# Side-chain swaps in a minibinder against ammonia monooxygenase

Target, ammonia monooxygenase (possibly a single domain): MQLGSKLRGLQGGRVGFMCPGCGTMHQVTVEGQGRPRWEWNGDADAPTFSPSVLVTWPDPDAPGANLATCHSFVRDGRIQFLGDCTHALAGQTVDLPDFYPAQKGANP

Starting minibinder: METYRFTFKLPDGDTVYVFATMKNGKLLQLQILFDGDDNGEIIDFNKEISLKDLEKYAKEIVDKLKKQ

Predicted starting complex, target first:
């Protein structure tokens, strides 16, 4: 379910946003029983989540190692990437893109 | 790492969005989002696959999830 321009609702009290550094969705739990839990300012067009968002892609062939890391703060609809990110936007702050693919389902 | 996006319009009228994360010829993750509800699946992989076969494989996974 789309939430404003930047977010998608997911089961388990989660919301997703499109990461311009990774090119895929990241998700955070903001309600319900899931852990870890983020505070959300309730704004789906200019979201703020607290605390930071850390996403890792573990190397399936080397336990304990990561193929990639994305570490960010999401504030007022912008994403600030920390310097430990492995992608090209490390250390930069950019606007969150509109969530794609936020398309309504067709009624048959 | 590269991300590929697919949209599947299923025979029953449902639309499904897929994000596939690839590195070095391996599929690492599918994120599968069903339009019209809050359901979504994130599935981790360690699977060698060509880009030519990727979309077909993603569709097979979607079809299996719809049967559950």

All structures and binding effects described here were computed, and would need confirming by experiment.

## N to Q at position 46

Compared with the starting design, the predicted outcome for N to Q at position 46 was a wash. Both amides rested against target P60 from a binder loop, suggesting that the extra methylene was easily accommodated. Elsewhere, binder Y4 met target P108 while binder L28 left target L67. The starting design remained the running best.

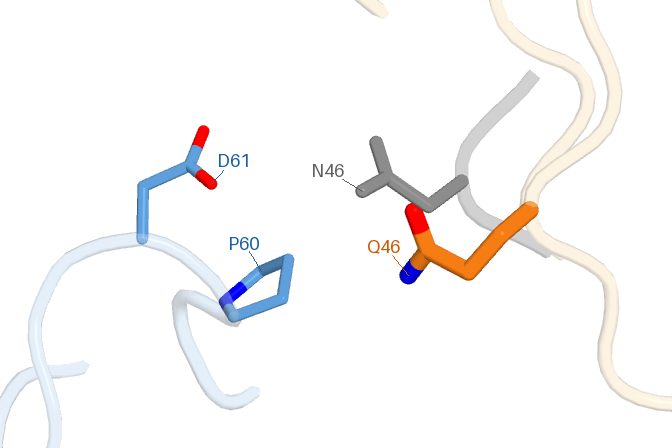
N to Q at position 46, with the old side chain in gray, the new one in orange and target P60 and D61 in blue. Here and below, any dashes link polar atoms that lie close in one sampled model; the discussion ignores those that don't recur across predictions.

## D to R at position 37

In the model, D to R at position 37 appeared to leave binding no better or worse. Either residue hydrogen-bonded to target M1 and R8 through its backbone, which may explain why this loop position tolerated a charge reversal. Neighboring binder D38 lost its packing against target G9 and L10. The swap was not kept.

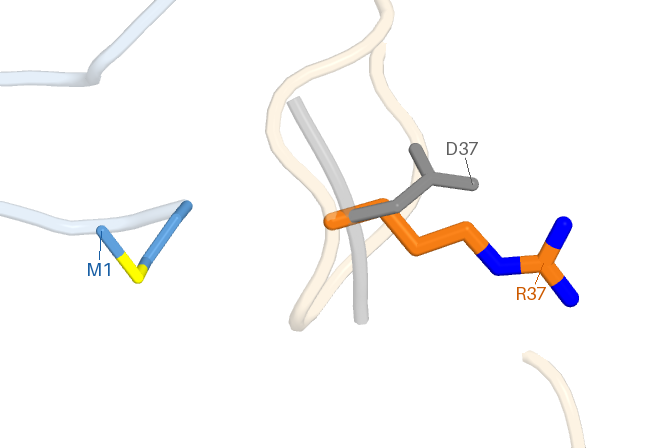
D to R at position 37, beside target M1.

## R to T at position 5

When introduced into the binder's first strand, R to T at position 5 had essentially no effect on predicted binding. Arginine had only grazed target M18, G23 and Y100, and threonine was similarly tenuous near Q103 and K104. Threonine favors strands and may have been an adequate structural substitute, but it was not adopted.

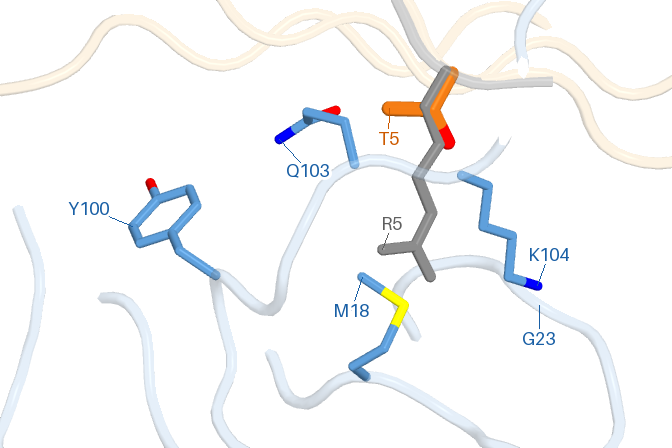
R to T at position 5, with target M18, G23, Y100, Q103 and K104.

## L to E at position 33

The computed change in binding for L to E at position 33 was a large decrease. From the binder's third strand, leucine had nestled against target R8, M25 and F99, whereas the variant could not be placed reliably on the target. Burying a carboxylate among largely nonpolar groups probably cost more than any attraction to R8 could repay. Leucine stayed.

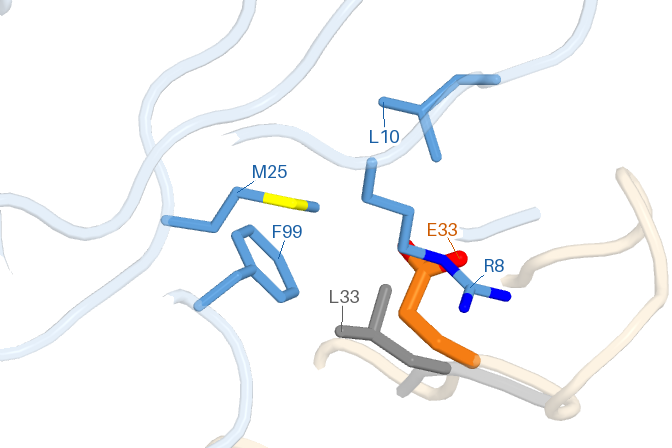
L to E at position 33, with target R8, L10, M25 and F99.

## Q to E at position 31

Q to E at position 31 was modelled as a probable impairment. This third-strand glutamine had hydrogen-bonded to target T24 and the backbone of M25, and also lay against M25. The variant yielded no dependable binding arrangement. Glutamate has nearly the same shape but is charged and lacks the amide's hydrogen-bond donor, and either difference could have been responsible. The swap was dropped.

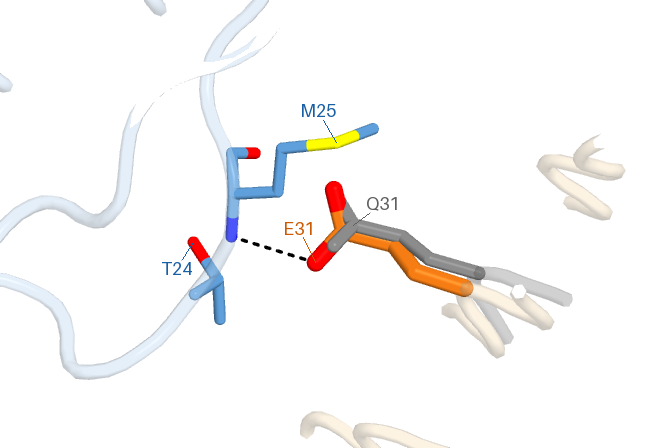
Q to E at position 31, beside target T24 and M25.

## D to P at position 38

Against the running best, the predicted outcome for D to P at position 38 was a loss. In the binder's fourth strand, aspartate had hydrogen-bonded to the backbone of target M1, touched G9 and L10, and paired backbone to backbone with Q11. Proline merely leaned on target M1, probably because its ring and missing amide hydrogen disrupted strand pairing. Binder M1 also left target A68, and binder T3 lost its bond to the target C22 backbone. Aspartate was retained.

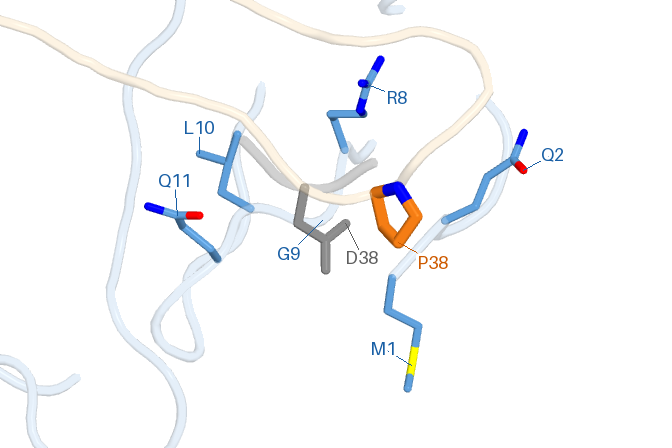
D to P at position 38, with target M1, G9, L10 and Q11 among the residues drawn.

## G to F at position 40

In the model, G to F at position 40 appeared to make the binder better at binding. Glycine, in the fourth strand, had scarcely reached target L10 and Q11. Phenylalanine settled against target L10, M25 and Q27, probably helping by covering a largely nonpolar patch that glycine left open.

The binder also shifted on the target. Binder F19 met target T24, and binder Q29 gained packing and a hydrogen bond with target W57. Binder K23 stopped packing against target L67, as did binder Q31 and L33 against target M25. This variant became the running best.

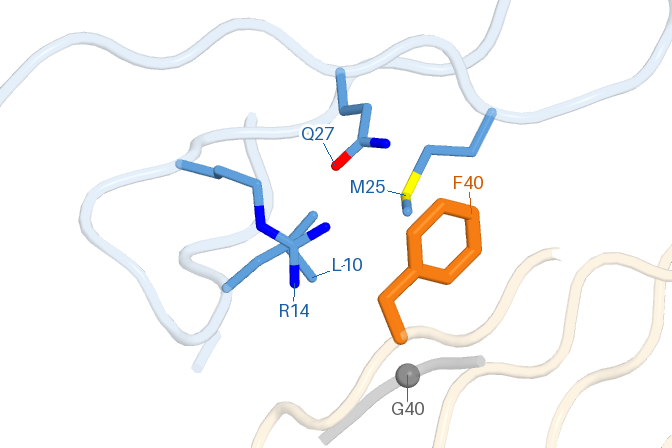
G to F at position 40, with target L10, R14, M25 and Q27.

## N to L at position 39

When introduced next to the new phenylalanine, N to L at position 39 impaired predicted binding. Asparagine had lain against target Q11, which leucine only brushed, so a small polar side chain may have suited that polar neighbor better. Binder K23 also traded its hydrogen bond to the target L67 backbone for simple packing. The swap was discarded.

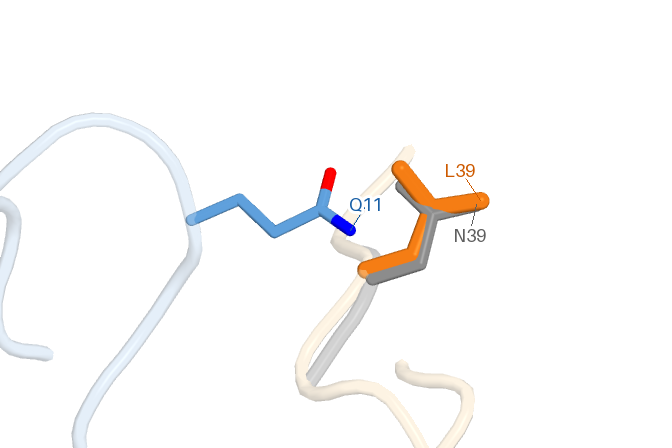
N to L at position 39, beside target Q11.

## K to L at position 23

The computed change in binding for K to L at position 23 was negligible. From a binder loop, lysine had hydrogen-bonded to the backbone of target L67, and leucine instead packed against that residue. Nonpolar contact may have compensated for the lost bond. The running best kept its lysine.

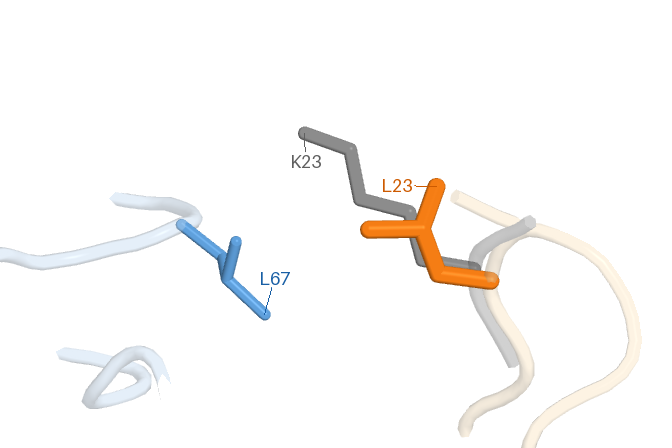
K to L at position 23, beside target L67.

## L to Y at position 33

L to Y at position 33 was modelled as a probable impairment, and a large one. Leucine had contacted target R8 and F99. Tyrosine kept R8, reached L10 and M25 and hydrogen-bonded to Q27, but gave up F99.

Binder F34 and D37 gained backbone bonds to target R8 and M1, respectively, while binder K23, Q29 and D35 lost hydrogen bonds to target L67, W57 and R8. The bulkier ring seemed to win its contacts by unsettling the wider interface, and it was not carried forward.

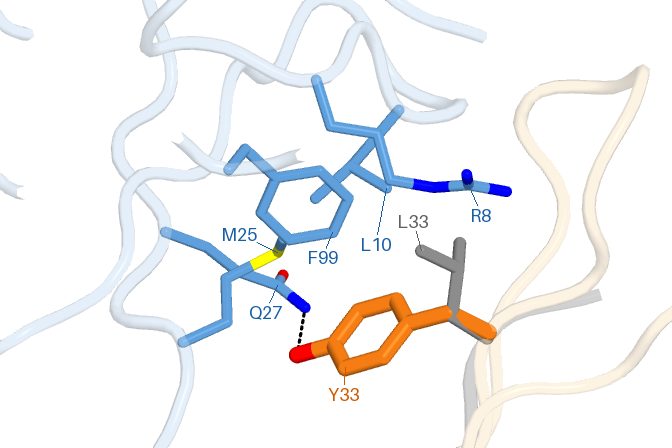
L to Y at position 33, with target R8, L10, M25, Q27 and F99.

## L to E at position 33, alongside F40

With the running best now carrying F40, the predicted outcome for L to E at position 33 was again a large loss. Leucine had sat against target R8 and F99, and no trustworthy placement emerged for the variant. Together with the tyrosine result, this suggested a site that required both nonpolar character and moderate size. Leucine was kept.

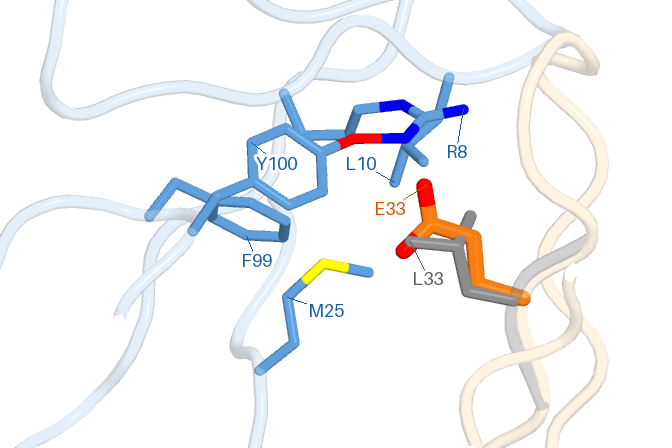
L to E at position 33, laid onto the earlier design's pose, with target R8, L10, M25, F99 and Y100.

## R to S at position 5

In the model, R to S at position 5 appeared to leave the binder far worse at binding. Arginine had made only glancing contact with target M18, G23 and the C-terminal stretch, and serine just skimmed G105. Binder F19 left target T24, and binder K23 and Q29 lost their hydrogen bonds to target L67 and W57. Binder Q31 gained a bond to target T24, and both it and binder L33 regained packing with target M25.

The faint contacts at position 5 did not explain so large an effect. Since threonine had been tolerated, serine's weaker strand preference may have mattered, although the two were tested in different backgrounds. The swap was rejected.

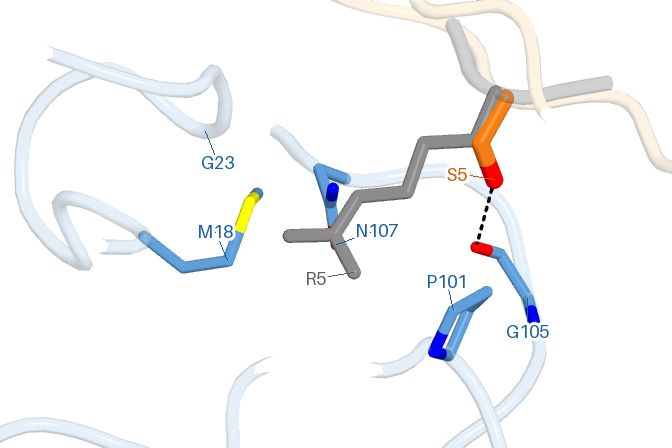
R to S at position 5, with target M18, G23, P101, G105 and N107.

## N to V at position 46

When introduced into the running best, N to V at position 46 severely impaired predicted binding. Asparagine here both touched target P60 and hydrogen-bonded to D61, and valine preserved only the P60 contact. Binder F19 and Q29 also lost packing with target T24 and W57, respectively. The missing bond may have contributed, but valine, which unlike the tolerated glutamine branches close to the backbone, may also have strained the loop. Asparagine stayed.

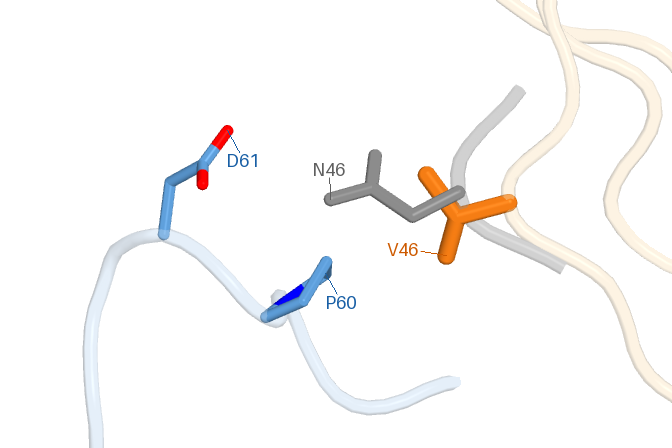
N to V at position 46, beside target P60 and D61.

## T to P at position 21

The computed change in binding for T to P at position 21 was an increase. Threonine, in the second strand, had hardly engaged target T24 and W57, whereas proline pressed against T24. Binder L28 gained contact with target W57, although binder F19 left target T24 and binder N46 lost its bond to target D61.

Proline often disrupts strands, but here its compact ring may have fitted the target surface or steadied the local backbone. This variant, carrying P21 and F40, became the running best.

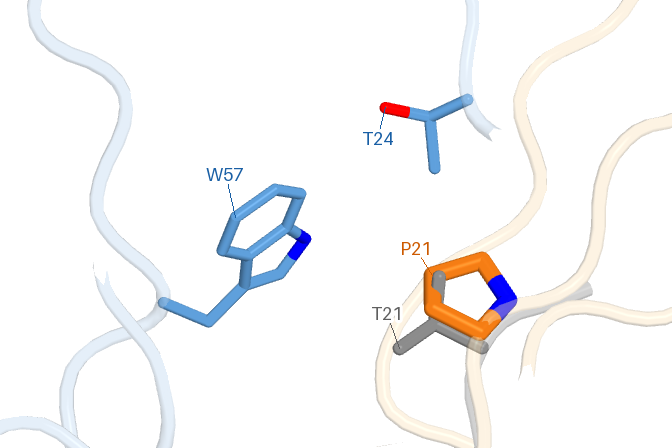
T to P at position 21, beside target T24 and W57.

## I to V at position 61

I to V at position 61 was modelled as a probable wash. Neither residue made lasting contact with the target from the binder's helix, and the only new contact was between binder M1 and target C22. The helix apparently tolerated a slightly smaller nonpolar side chain. The running best was unchanged.

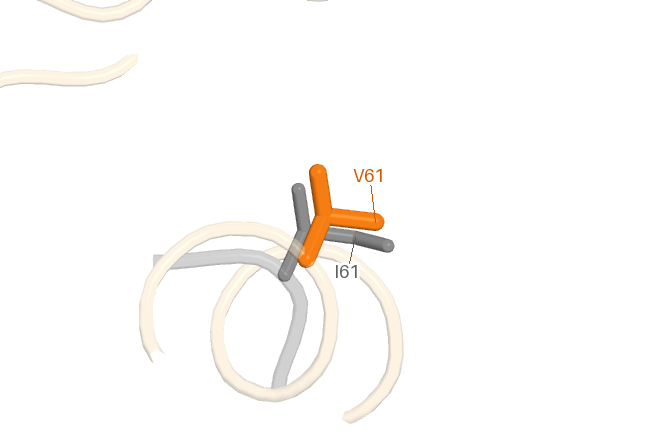
I to V at position 61, with no target residue near enough to be drawn.

## N to Y at position 46

Relative to the running best, the predicted outcome for N to Y at position 46 was a wash. Tyrosine kept the contact with target P60, reached L67 and hydrogen-bonded to the backbone of P58. Meanwhile binder L28 left target L67, and binder M1 exchanged target A68 for C22. Gains and losses may have cancelled. The loop thus seemed to accept bulk, consistent with branching having been valine's difficulty. The swap was not adopted.

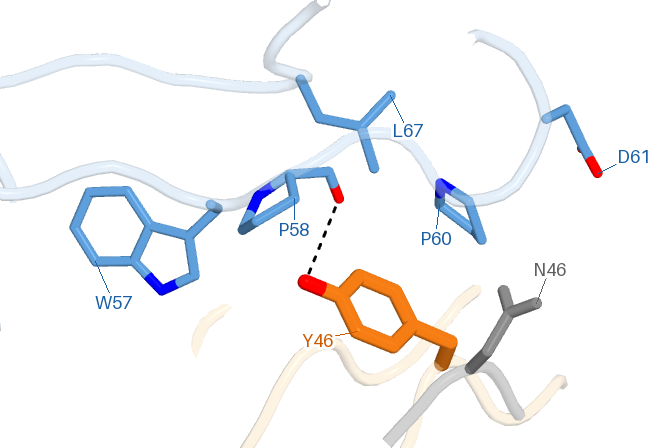
N to Y at position 46, with target W57, P58, P60, D61 and L67.

## K to L at position 66

In the model, K to L at position 66 appeared to leave binding far weaker. Neither side chain at this helix position engaged the target consistently. At a distance, binder D38 lost its salt bridge to target R8, and binder D35 and D37 lost backbone bonds to target R8 and Q11, respectively. The backbones of binder F34 and D37 bonded to R8 instead, and binder M1 met target C22. The rearrangement around R8 may have been costly, but the contacts did not show how the swap caused it. Lysine was retained.

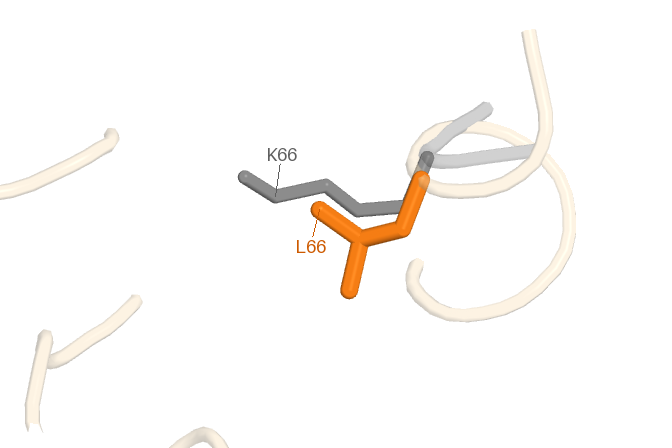
K to L at position 66, with no target residue close enough to appear.

## Q to Y at position 29

When introduced into the third strand, Q to Y at position 29 greatly impaired predicted binding. Glutamine had hydrogen-bonded to target W57, whereas tyrosine bonded to T24 and lay against both T24 and W57. Binder M1 moved from target W57 and A68 to C22, and binder T3 left target T24, although binder Q31 and L33 gained packing with target M25. The ring probably competed for surface that the binder's N-terminal residues already covered. The swap was dropped.

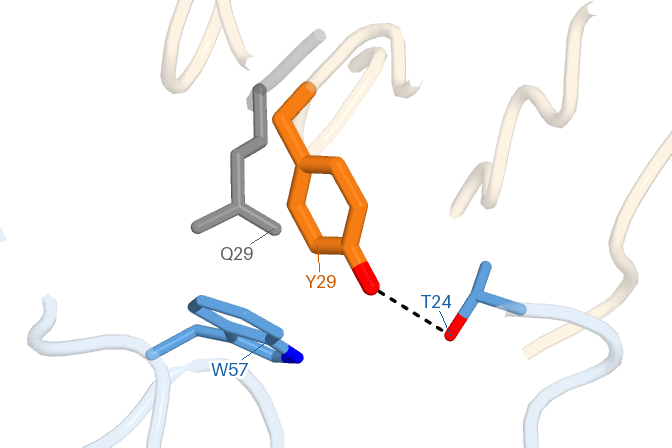
Q to Y at position 29, beside target T24 and W57.

## The final design and what the predictions favored

The best design overall combined G to F at position 40 with T to P at position 21. It was predicted to bind far better than the starting design, and its interface was modelled with confidence.

Final minibinder: METYRFTFKLPDGDTVYVFAPMKNGKLLQLQILFDGDDNFEIIDFNKEISLKDLEKYAKEIVDKLKKQ

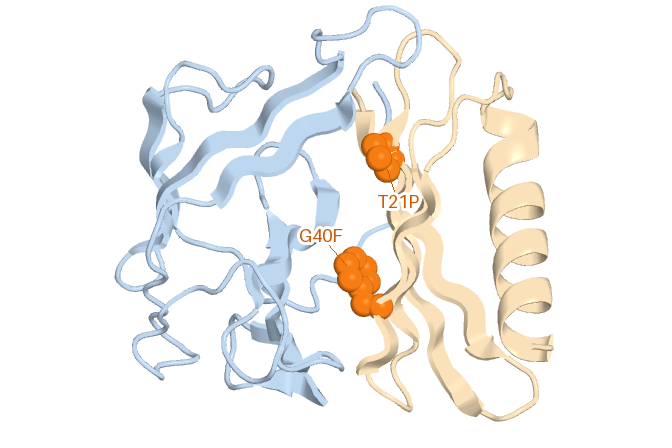
The whole final complex, with the target in pale blue, the binder in pale orange and the side chains that differ from the start as orange spheres.

The predictions favored nonpolar side chains matched to the available space: an aromatic ring at binder position 40 over target L10, M25 and Q27, a compact proline at 21 against target T24, and leucine at 33 against target R8 and F99.

Around these, they favored retaining polar residues. Binder Q29 bonded to target W57, binder Q31 bonded to the target M25 backbone, and binder N39 lay beside target Q11. Binder D38 paired with the target Q11 backbone and joined the untested binder D35 in salt bridges to target R8. Binder positions 23, 37 and 46 accepted some swaps without predicted benefit.

The predictions argued against glutamate at binder positions 31 and 33, tyrosine at 29 and 33, proline at 38, leucine at 39 and valine at 46. Serine at 5 and leucine at 66 were also strongly disfavored despite little or no direct contact. Overall, the models favored adding nonpolar contact where the binder had only just reached the target, at 21 and 40, over enlarging the already engaged side chains at 29 and 33.